# Fitting an antibody to a helix-turn-helix protein

A histidine projects from a helix at this binding site, sharing the surface with several arginines and a run of prolines. The target is a DNA binding HTH domain-containing protein from unclassified Candidatus Rokubacteria, possibly just one domain of it, and the binder is an antibody Fv. All the structures and binding outcomes here come from computation, and none has been measured.

Target: MTSTPSTAPVSPAPTPVASQTAGYHGAVSEFKRRLIESTLHQARGNRTHAARALGLQRTYLLRLIRDLGVAAPPPPQRRRRSAA

Starting design: VH: EVQLVQSGAEVKKPGESLKISCKGSGYTKTRPIIGWVRQMPGKGLEWMGIIYIDQSDTRYSPSFQGQVTISADKSITTAYLQWSSLKASDTAMYYCARAKTVRGTIAFDLWGQGTLVTVSS VL: DIVMTQTPLSSPVTLGQPASISCRSSQSLLNDYDINQLSWLQQRPGQPPRLLIYEASKRDSGVPDRFSGSGAGTDFTLKISRVEAEDVGVYYCMQSVSWPGTFGGGTKVEIK

Here is the predicted structure of the unmutated complex.
């Protein structure tokens, strides 16, 4: 006879927009986001160049962009070659 | 209530300079990405360029490169579109729009009311 | 540049009937995440554009469910299931998969 609201879906935590970083993990995430954003802008959106500059595999960089919500510029038109 | 408010309509002569503005309210809590779009009378939409205000990174569509200047003042959340020497062919409606980032790409989810620029002798 | 071609140029529709707008791109609009980076915009007479659909099929907040987007790769469709008077205007597709972004030429929806 137990009806517990603890089985209800947990409300999604609000994304801390414009708030300061909350502790160590928040600071690390913000640093990662800023570093990746800066690198992508310097590479003019070229994910291969940005990954190389960061010492990361391209597929891992793509996951970080998605997971951290990086404001990435679009890649250059037509990626016709894989590397220089 | 998030809004982009553009400066008022302009009537200019060829050869004059002009700087129009797009001021945001409510989007200061995100990383503003502002695009500028031209619509010539009776015509479709043309993407002029985009500015990532936080990164000071500006990109122009090829036909607008060297024809206009896109800039911003981060401290007042305002983007600008600027001509050094207007031509009659610059007569158009100019919209600013905020981009939301969706998986590293852009969708314009908020639009200013438009600034009509008329250039005639 | 990616060319975006819309058809028809004009779509006169009886109130309450469906409308369907096509957008074709000269190149695939799939990004690195296999997501179609295509948006649909509505511009009512005398108004700025308004986002309707992003990622080809997702409705933006506040957009009525009579608007739906579909398609993938190079072929996309916007449907209005029952056209209302307020749906009169010009509809644009836009790609944002690569720089520079580009718009389609527009499709005018009007009541006949």

Binder residues carry H: for the heavy chain or L: for the light chain, and residues without a prefix belong to the target. Numbering runs sequentially along each chain rather than by an antibody scheme. Each variant is built on and compared with the best design so far, called the incumbent.

Variant 1. H:Y52N + L:S96R replaces a CDR-H2 tyrosine that rests against His41 and Pro73, and a CDR-L3 serine that grazes Pro74. Predicted binding is far weaker, so the starting design remains the incumbent. The variant has no reliable placement on the target. Losing an aromatic ring between a histidine and a proline is a plausible cost, though the added arginine could also be responsible.

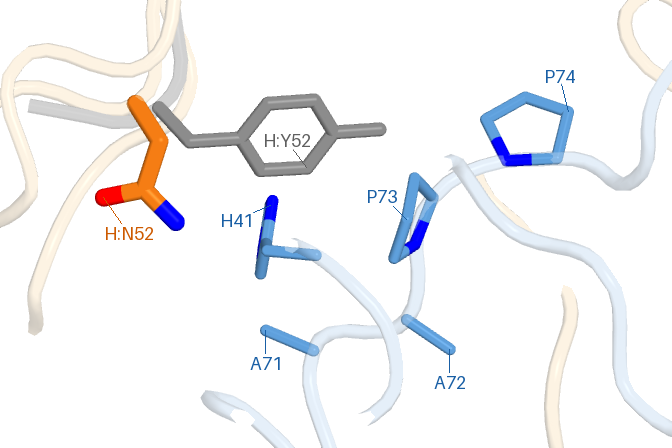
H:Y52N is drawn on the earlier pose near His41 and Pro73, with the old side chain gray, the new one orange and target residues blue. Throughout, dashed lines are the polar contacts of just the one model drawn; only those that persist from model to model count as bonds in the text.

Variant 2. H:G104V + L:W99E changes a CDR-H3 glycine in faint contact with Arg47 and Ala72, and a CDR-L3 tryptophan whose backbone hydrogen bonds to that of Pro75. The pair is predicted to be strongly beneficial and becomes the incumbent. H:Val104 leans on Arg66 and L:Glu99 on Pro74, while H:Arg59 gains Pro73 and L:Ser98 gains Gln77. The added packing may outweigh a lost salt bridge between H:Asp54 and Arg34, but neither change can be credited alone.

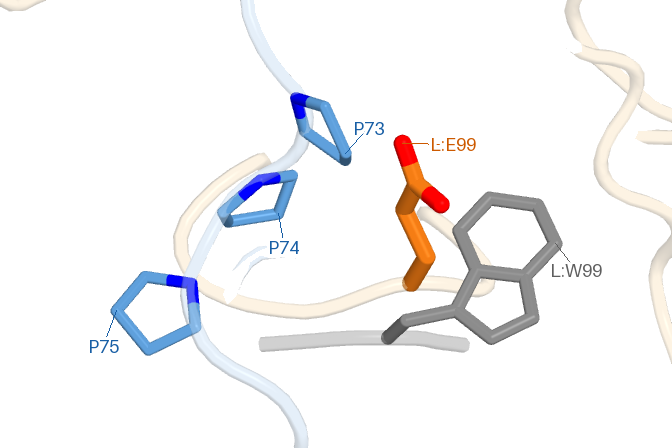
L:W99E is shown beside Pro73, Pro74 and Pro75.

Variant 3. H:D57Y + L:Y33F alters two hydrogen bonding residues. H:Asp57 in CDR-H2 bonds to His41, while L:Tyr33 in CDR-L1 bonds to the Leu62 backbone and lies against Leu62 and Arg66. Predicted binding is much weaker, and both changes are dropped. No dependable pose emerges. Phenylalanine lacks the hydroxyl that probably makes the bond to Leu62, and tyrosine may be too bulky beside His41.

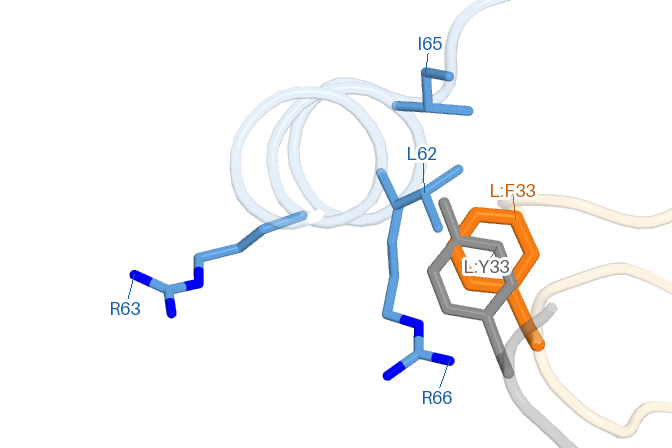
L:Y33F is shown with Leu62, Arg63, Ile65 and Arg66.

Variant 4. H:R103Y + L:D32A swaps two charged residues for uncharged ones. H:Arg103 in CDR-H3 forms a salt bridge with Asp67 and touches the similarly charged Arg66, while L:Asp32 in CDR-L1 pairs with Arg58 and contacts Leu62. The combination is predicted to be strongly deleterious and is set aside. Its pose is uncertain, but giving up both salt bridges likely costs more than any relief from repulsion at Arg66.

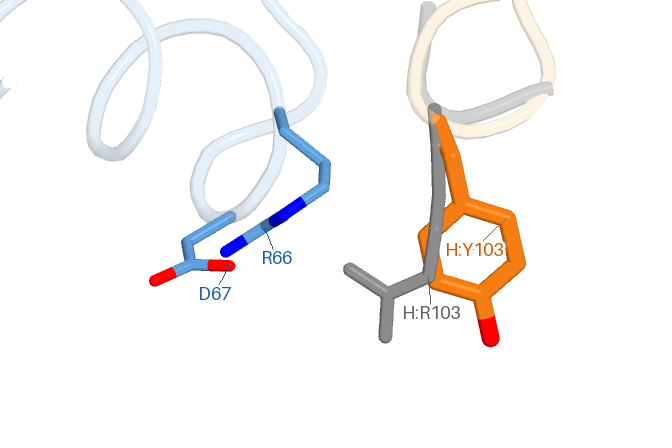
H:R103Y is drawn on the earlier pose beside Arg66 and Asp67.

Variant 5. H:D57S + H:R59E + L:S98N changes residues that contact His41, Pro73 and Gln77, respectively. The incumbent stays, as predicted binding is far weaker. H:Ser57 keeps the His41 hydrogen bond and L:Asn98 adds one to the Pro75 backbone, but H:Glu59 leaves Pro73 and only brushes Arg44. H:Asp54 also ends up near the like charge of Glu37. Lost packing and repulsion around CDR-H2 may outweigh the light chain's new bonds.

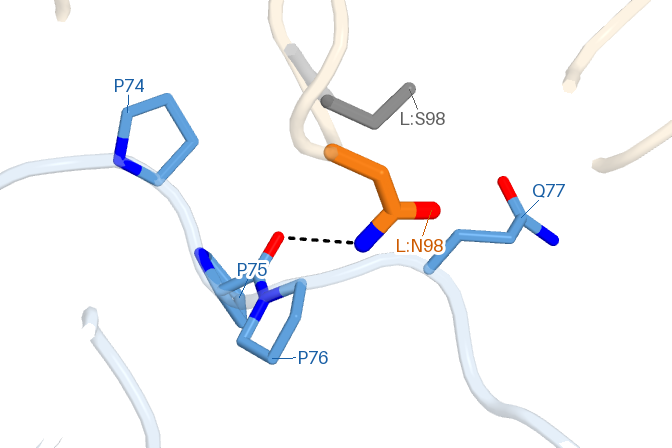
L:S98N is shown along Pro74, Pro75, Pro76 and Gln77.

Variant 6. H:Q55Y + L:G101Y puts tyrosines in place of a CDR-H2 glutamine that touches His41 and a CDR-L3 glycine with no consistent target contact. Predicted binding is stronger, making this the incumbent. H:Tyr55 hydrogen bonds to Glu37 and lies across Glu37, Ser38 and His41, while L:Tyr101 reaches Pro74. Aromatic faces generally suit proline rings, although either tyrosine could supply the gain.

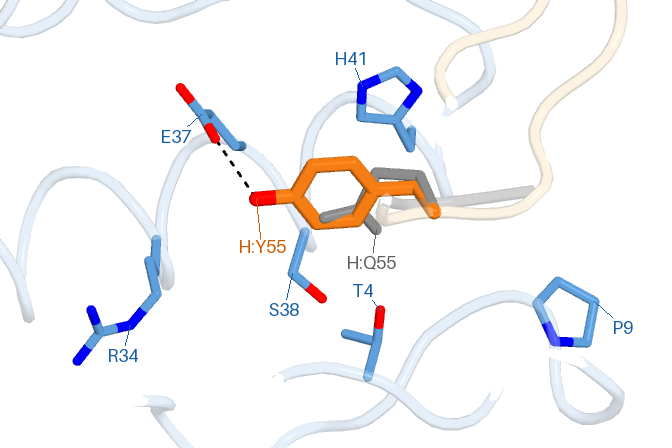
H:Q55Y is overlaid near Glu37, Ser38 and His41.

Variant 7. H:Y55Q + H:T101V + H:T105Y removes the tyrosine spanning Glu37, Ser38 and His41 and changes two CDR-H3 threonines. H:Thr101 touches Ala71, and H:Thr105 has no regular partner. The set is predicted to be deleterious and is not kept. In a shifted pose, H:Gln55 contacts only His41, H:Val101 still meets Ala71, and H:Arg103 leaves Arg66. H:Tyr105 finds no lasting contact, so the losses seem to go uncompensated.

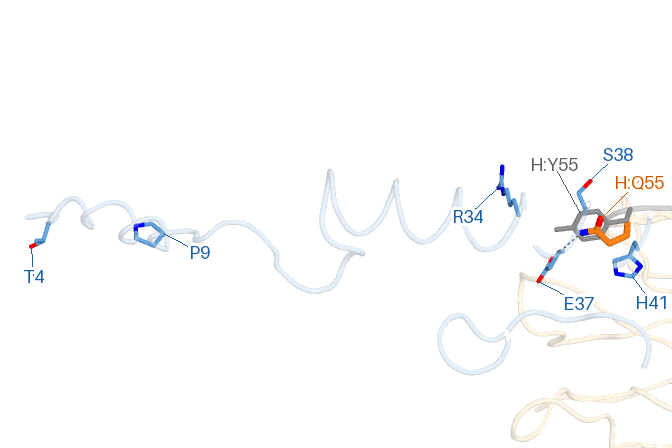
H:Y55Q is shown with Arg34, Glu37, Ser38 and His41.

Variant 8. H:V104Q + L:E99M replaces the valine against Arg66 and the glutamate against Pro74. Predicted binding is weaker, and the incumbent holds. Both new residues keep those partners, and L:Met99 adds a backbone hydrogen bond to Gln77. However, the pose shifts, H:Arg103 leaves Arg66, and L:Gln27 loses its bond to Gln77. The cost may come from this wider rearrangement.

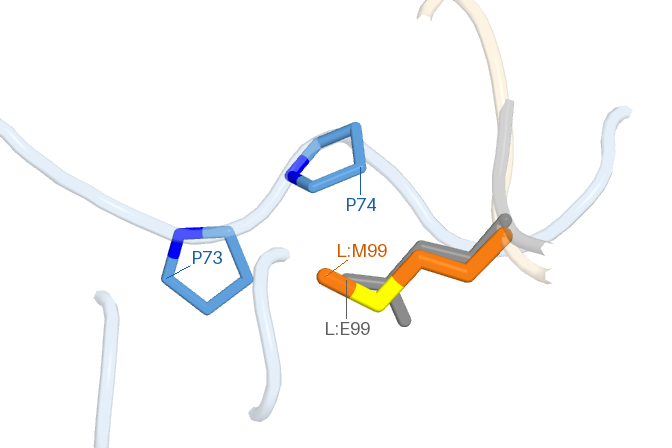
L:E99M is shown next to Pro73 and Pro74.

Variant 9. H:Y55Q + H:V104G + H:T105Y changes the tyrosine on Glu37, Ser38 and His41, the valine on Arg66, and the threonine without a partner. The trio is predicted to be beneficial and takes over as incumbent. The pose shifts, with H:Gln55 against Glu37 and His41, H:Gly104 skimming the surface, and H:Tyr105 lying on Pro74 and Pro75. In variant 7 that same tyrosine has no consistent contact, which suggests that a neighboring glycine gives it the room or flexibility to reach the prolines. The comparison is imperfect, because variant 7 also carries H:T101V.

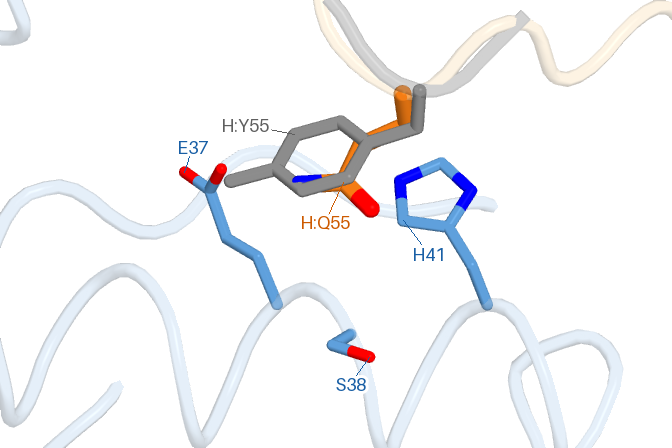
H:Y55Q is overlaid beside Glu37, Ser38 and His41.

Variant 10. H:R59W + L:D32Y + L:Y33W places large aromatics where arginine meets Pro73, aspartate pairs with Arg58, and tyrosine bonds to the Leu62 backbone. Predicted binding is far weaker, and nothing carries forward. There is no trustworthy pose to inspect. The CDR-L1 changes probably sacrifice both polar contacts, and the extra bulk may not fit.

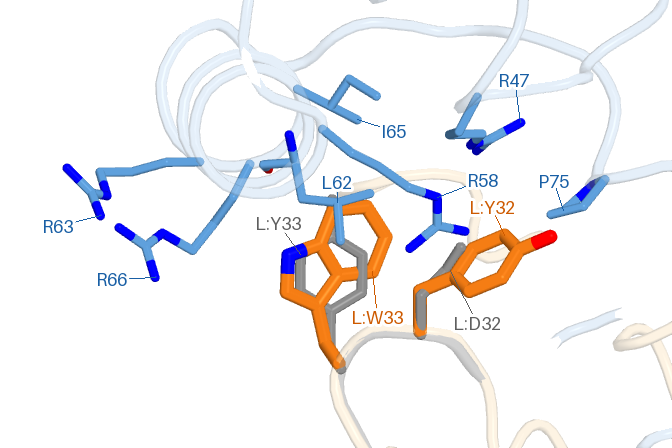
L:D32Y + L:Y33W is drawn on the earlier pose near Arg58, Leu62 and Arg66.

Variant 11. H:G104K + L:D32I + L:Y101F changes the glycine that skims Arg47, Ile65, Val70 and Ala72, the aspartate paired with Arg58, and a tyrosine on Pro74. This is predicted to be strongly deleterious, leaving the incumbent in place. The binding geometry is again unresolved. Isoleucine cannot form a salt bridge, and lysine would bring bulk and positive charge near Arg47, so either could contribute.

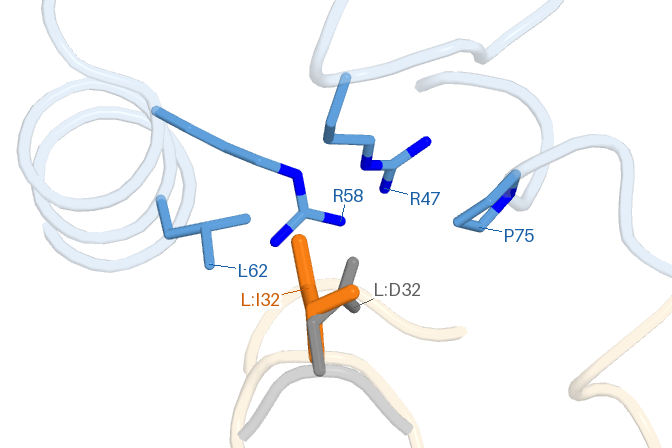
L:D32I is drawn on the earlier pose with Arg47, Arg58 and Leu62.

Variant 12. L:V97L + L:S98H + L:E99N changes consecutive CDR-L3 residues. The valine and serine lightly touch the proline-rich loop, and the glutamate rests on Pro74. Weaker predicted binding rules the variant out. L:Leu97 remains marginal and L:His98 bonds to the Pro75 backbone, but L:Asn99 only grazes Pro74 and Gln77. H:Tyr105 also loses Pro74 and H:Arg59 loses Pro73, suggesting that new hydrogen bonds do not repay the lost proline packing.

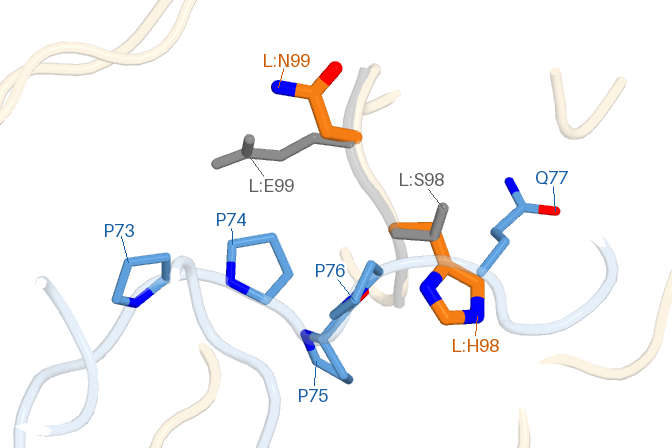
L:S98H + L:E99N is shown along the loop from Pro73 to Gln77.

Variant 13. H:R59Y + H:G104D replaces the arginine on Pro73 and the CDR-H3 glycine that skims the surface near Arg47. Predicted binding is much weaker, so the pair is discarded. The antibody adopts a different pose, with H:Tyr59 on Tyr60 and Arg63, and H:Asp104 touching Leu62 and forming a salt bridge with Arg58. The new charge may favor an arrangement that fits less well overall.

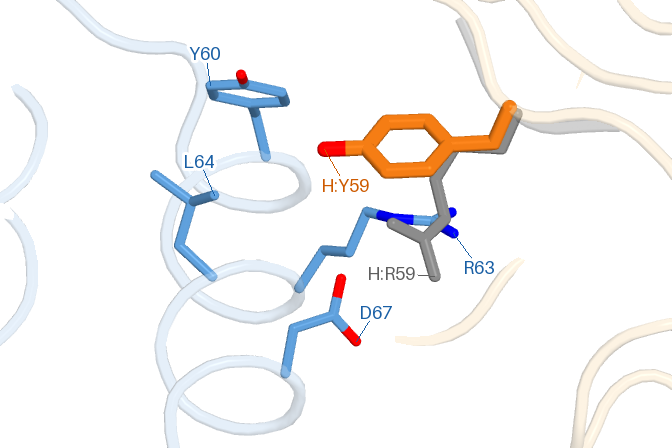
H:R59Y is overlaid near Tyr60, Arg63, Leu64 and Asp67.

Variant 14. H:Y27R + H:R59Y changes a CDR-H1 tyrosine with no persistent target contact, along with the arginine on Pro73. The pair is predicted to be deleterious and is not adopted. H:Tyr59 keeps Pro73 and hydrogen bonds to His41, while H:Gln55 gains a bond to Glu37. These contacts do not explain the decline.

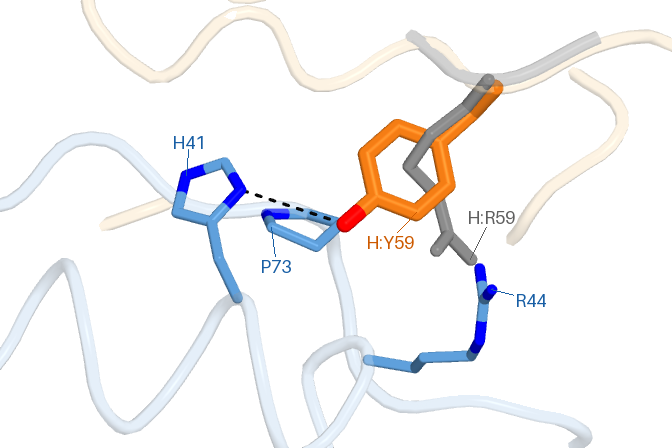
H:R59Y is shown with His41, Arg44 and Pro73.

Variant 15. H:R31F + L:Q27Y + L:Y33L changes the first CDR of each chain. H:Arg31 pairs with Glu37, bonds to the Gly69 backbone and lies against Arg33. L:Gln27 has no regular contact, and L:Tyr33 bonds to the Leu62 backbone. Predicted binding is far weaker, and the incumbent stands. H:Phe31 disengages, L:Tyr27 brushes Gln77 to Arg79, and L:Leu33 touches Leu62 and Arg66 without a hydrogen bond. L:Asp32 also trades Arg58 for Arg47. The loss of polar anchors on both chains is the likely cause.

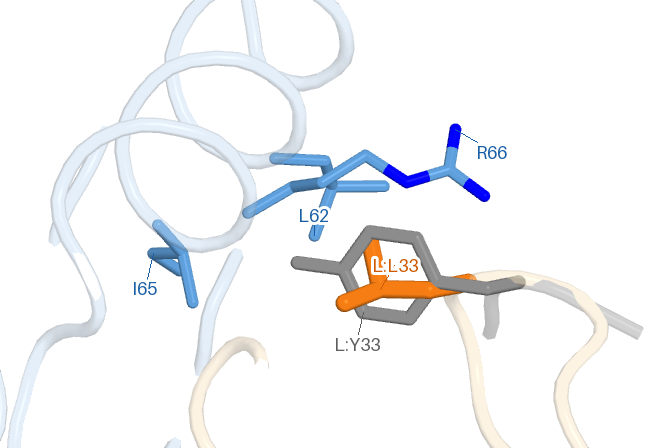
L:Y33L is shown beside Leu62, Ile65 and Arg66.

The best design overall is variant 9, with far stronger predicted binding than the start and a confidently modelled interface. Because H:Gln55 and H:Gly104 are restored along the way, its net changes are H:T105Y + L:W99E + L:G101Y.

Final design: VH: EVQLVQSGAEVKKPGESLKISCKGSGYTKTRPIIGWVRQMPGKGLEWMGIIYIDQSDTRYSPSFQGQVTISADKSITTAYLQWSSLKASDTAMYYCARAKTVRGYIAFDLWGQGTLVTVSS VL: DIVMTQTPLSSPVTLGQPASISCRSSQSLLNDYDINQLSWLQQRPGQPPRLLIYEASKRDSGVPDRFSGSGAGTDFTLKISRVEAEDVGVYYCMQSVSEPYTFGGGTKVEIK

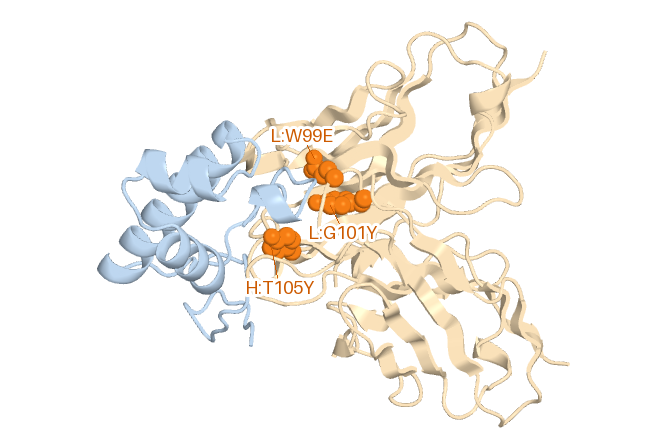
The final complex shows the target in pale blue and the binder in pale orange, with side chains that differ from the start as orange spheres.

The predictions favor a binder that covers the target's proline run. Tyrosines suit it well, with H:Tyr52 on Pro73, H:Tyr105 on Pro74 and Pro75, and L:Tyr101 on Pro74. The long side chains of H:Arg59 and L:Glu99 add to this packing, and the small H:Gly104 appears to help its neighbor settle.

On the helices, the predictions favor matched polar partners: H:Arg31 for Glu37, H:Asp57 for His41, L:Asp32 for Arg58, and L:Tyr33 for the Leu62 backbone, with H:Arg103 retained beside Arg66. Every variant that replaces one of these has far weaker predicted binding, though always alongside other changes, so their individual importance is inferred. The moves to avoid are exchanging these polar residues for hydrophobic ones, putting a charge in place of H:Gly104, and giving up proline packing for extra hydrogen bonds.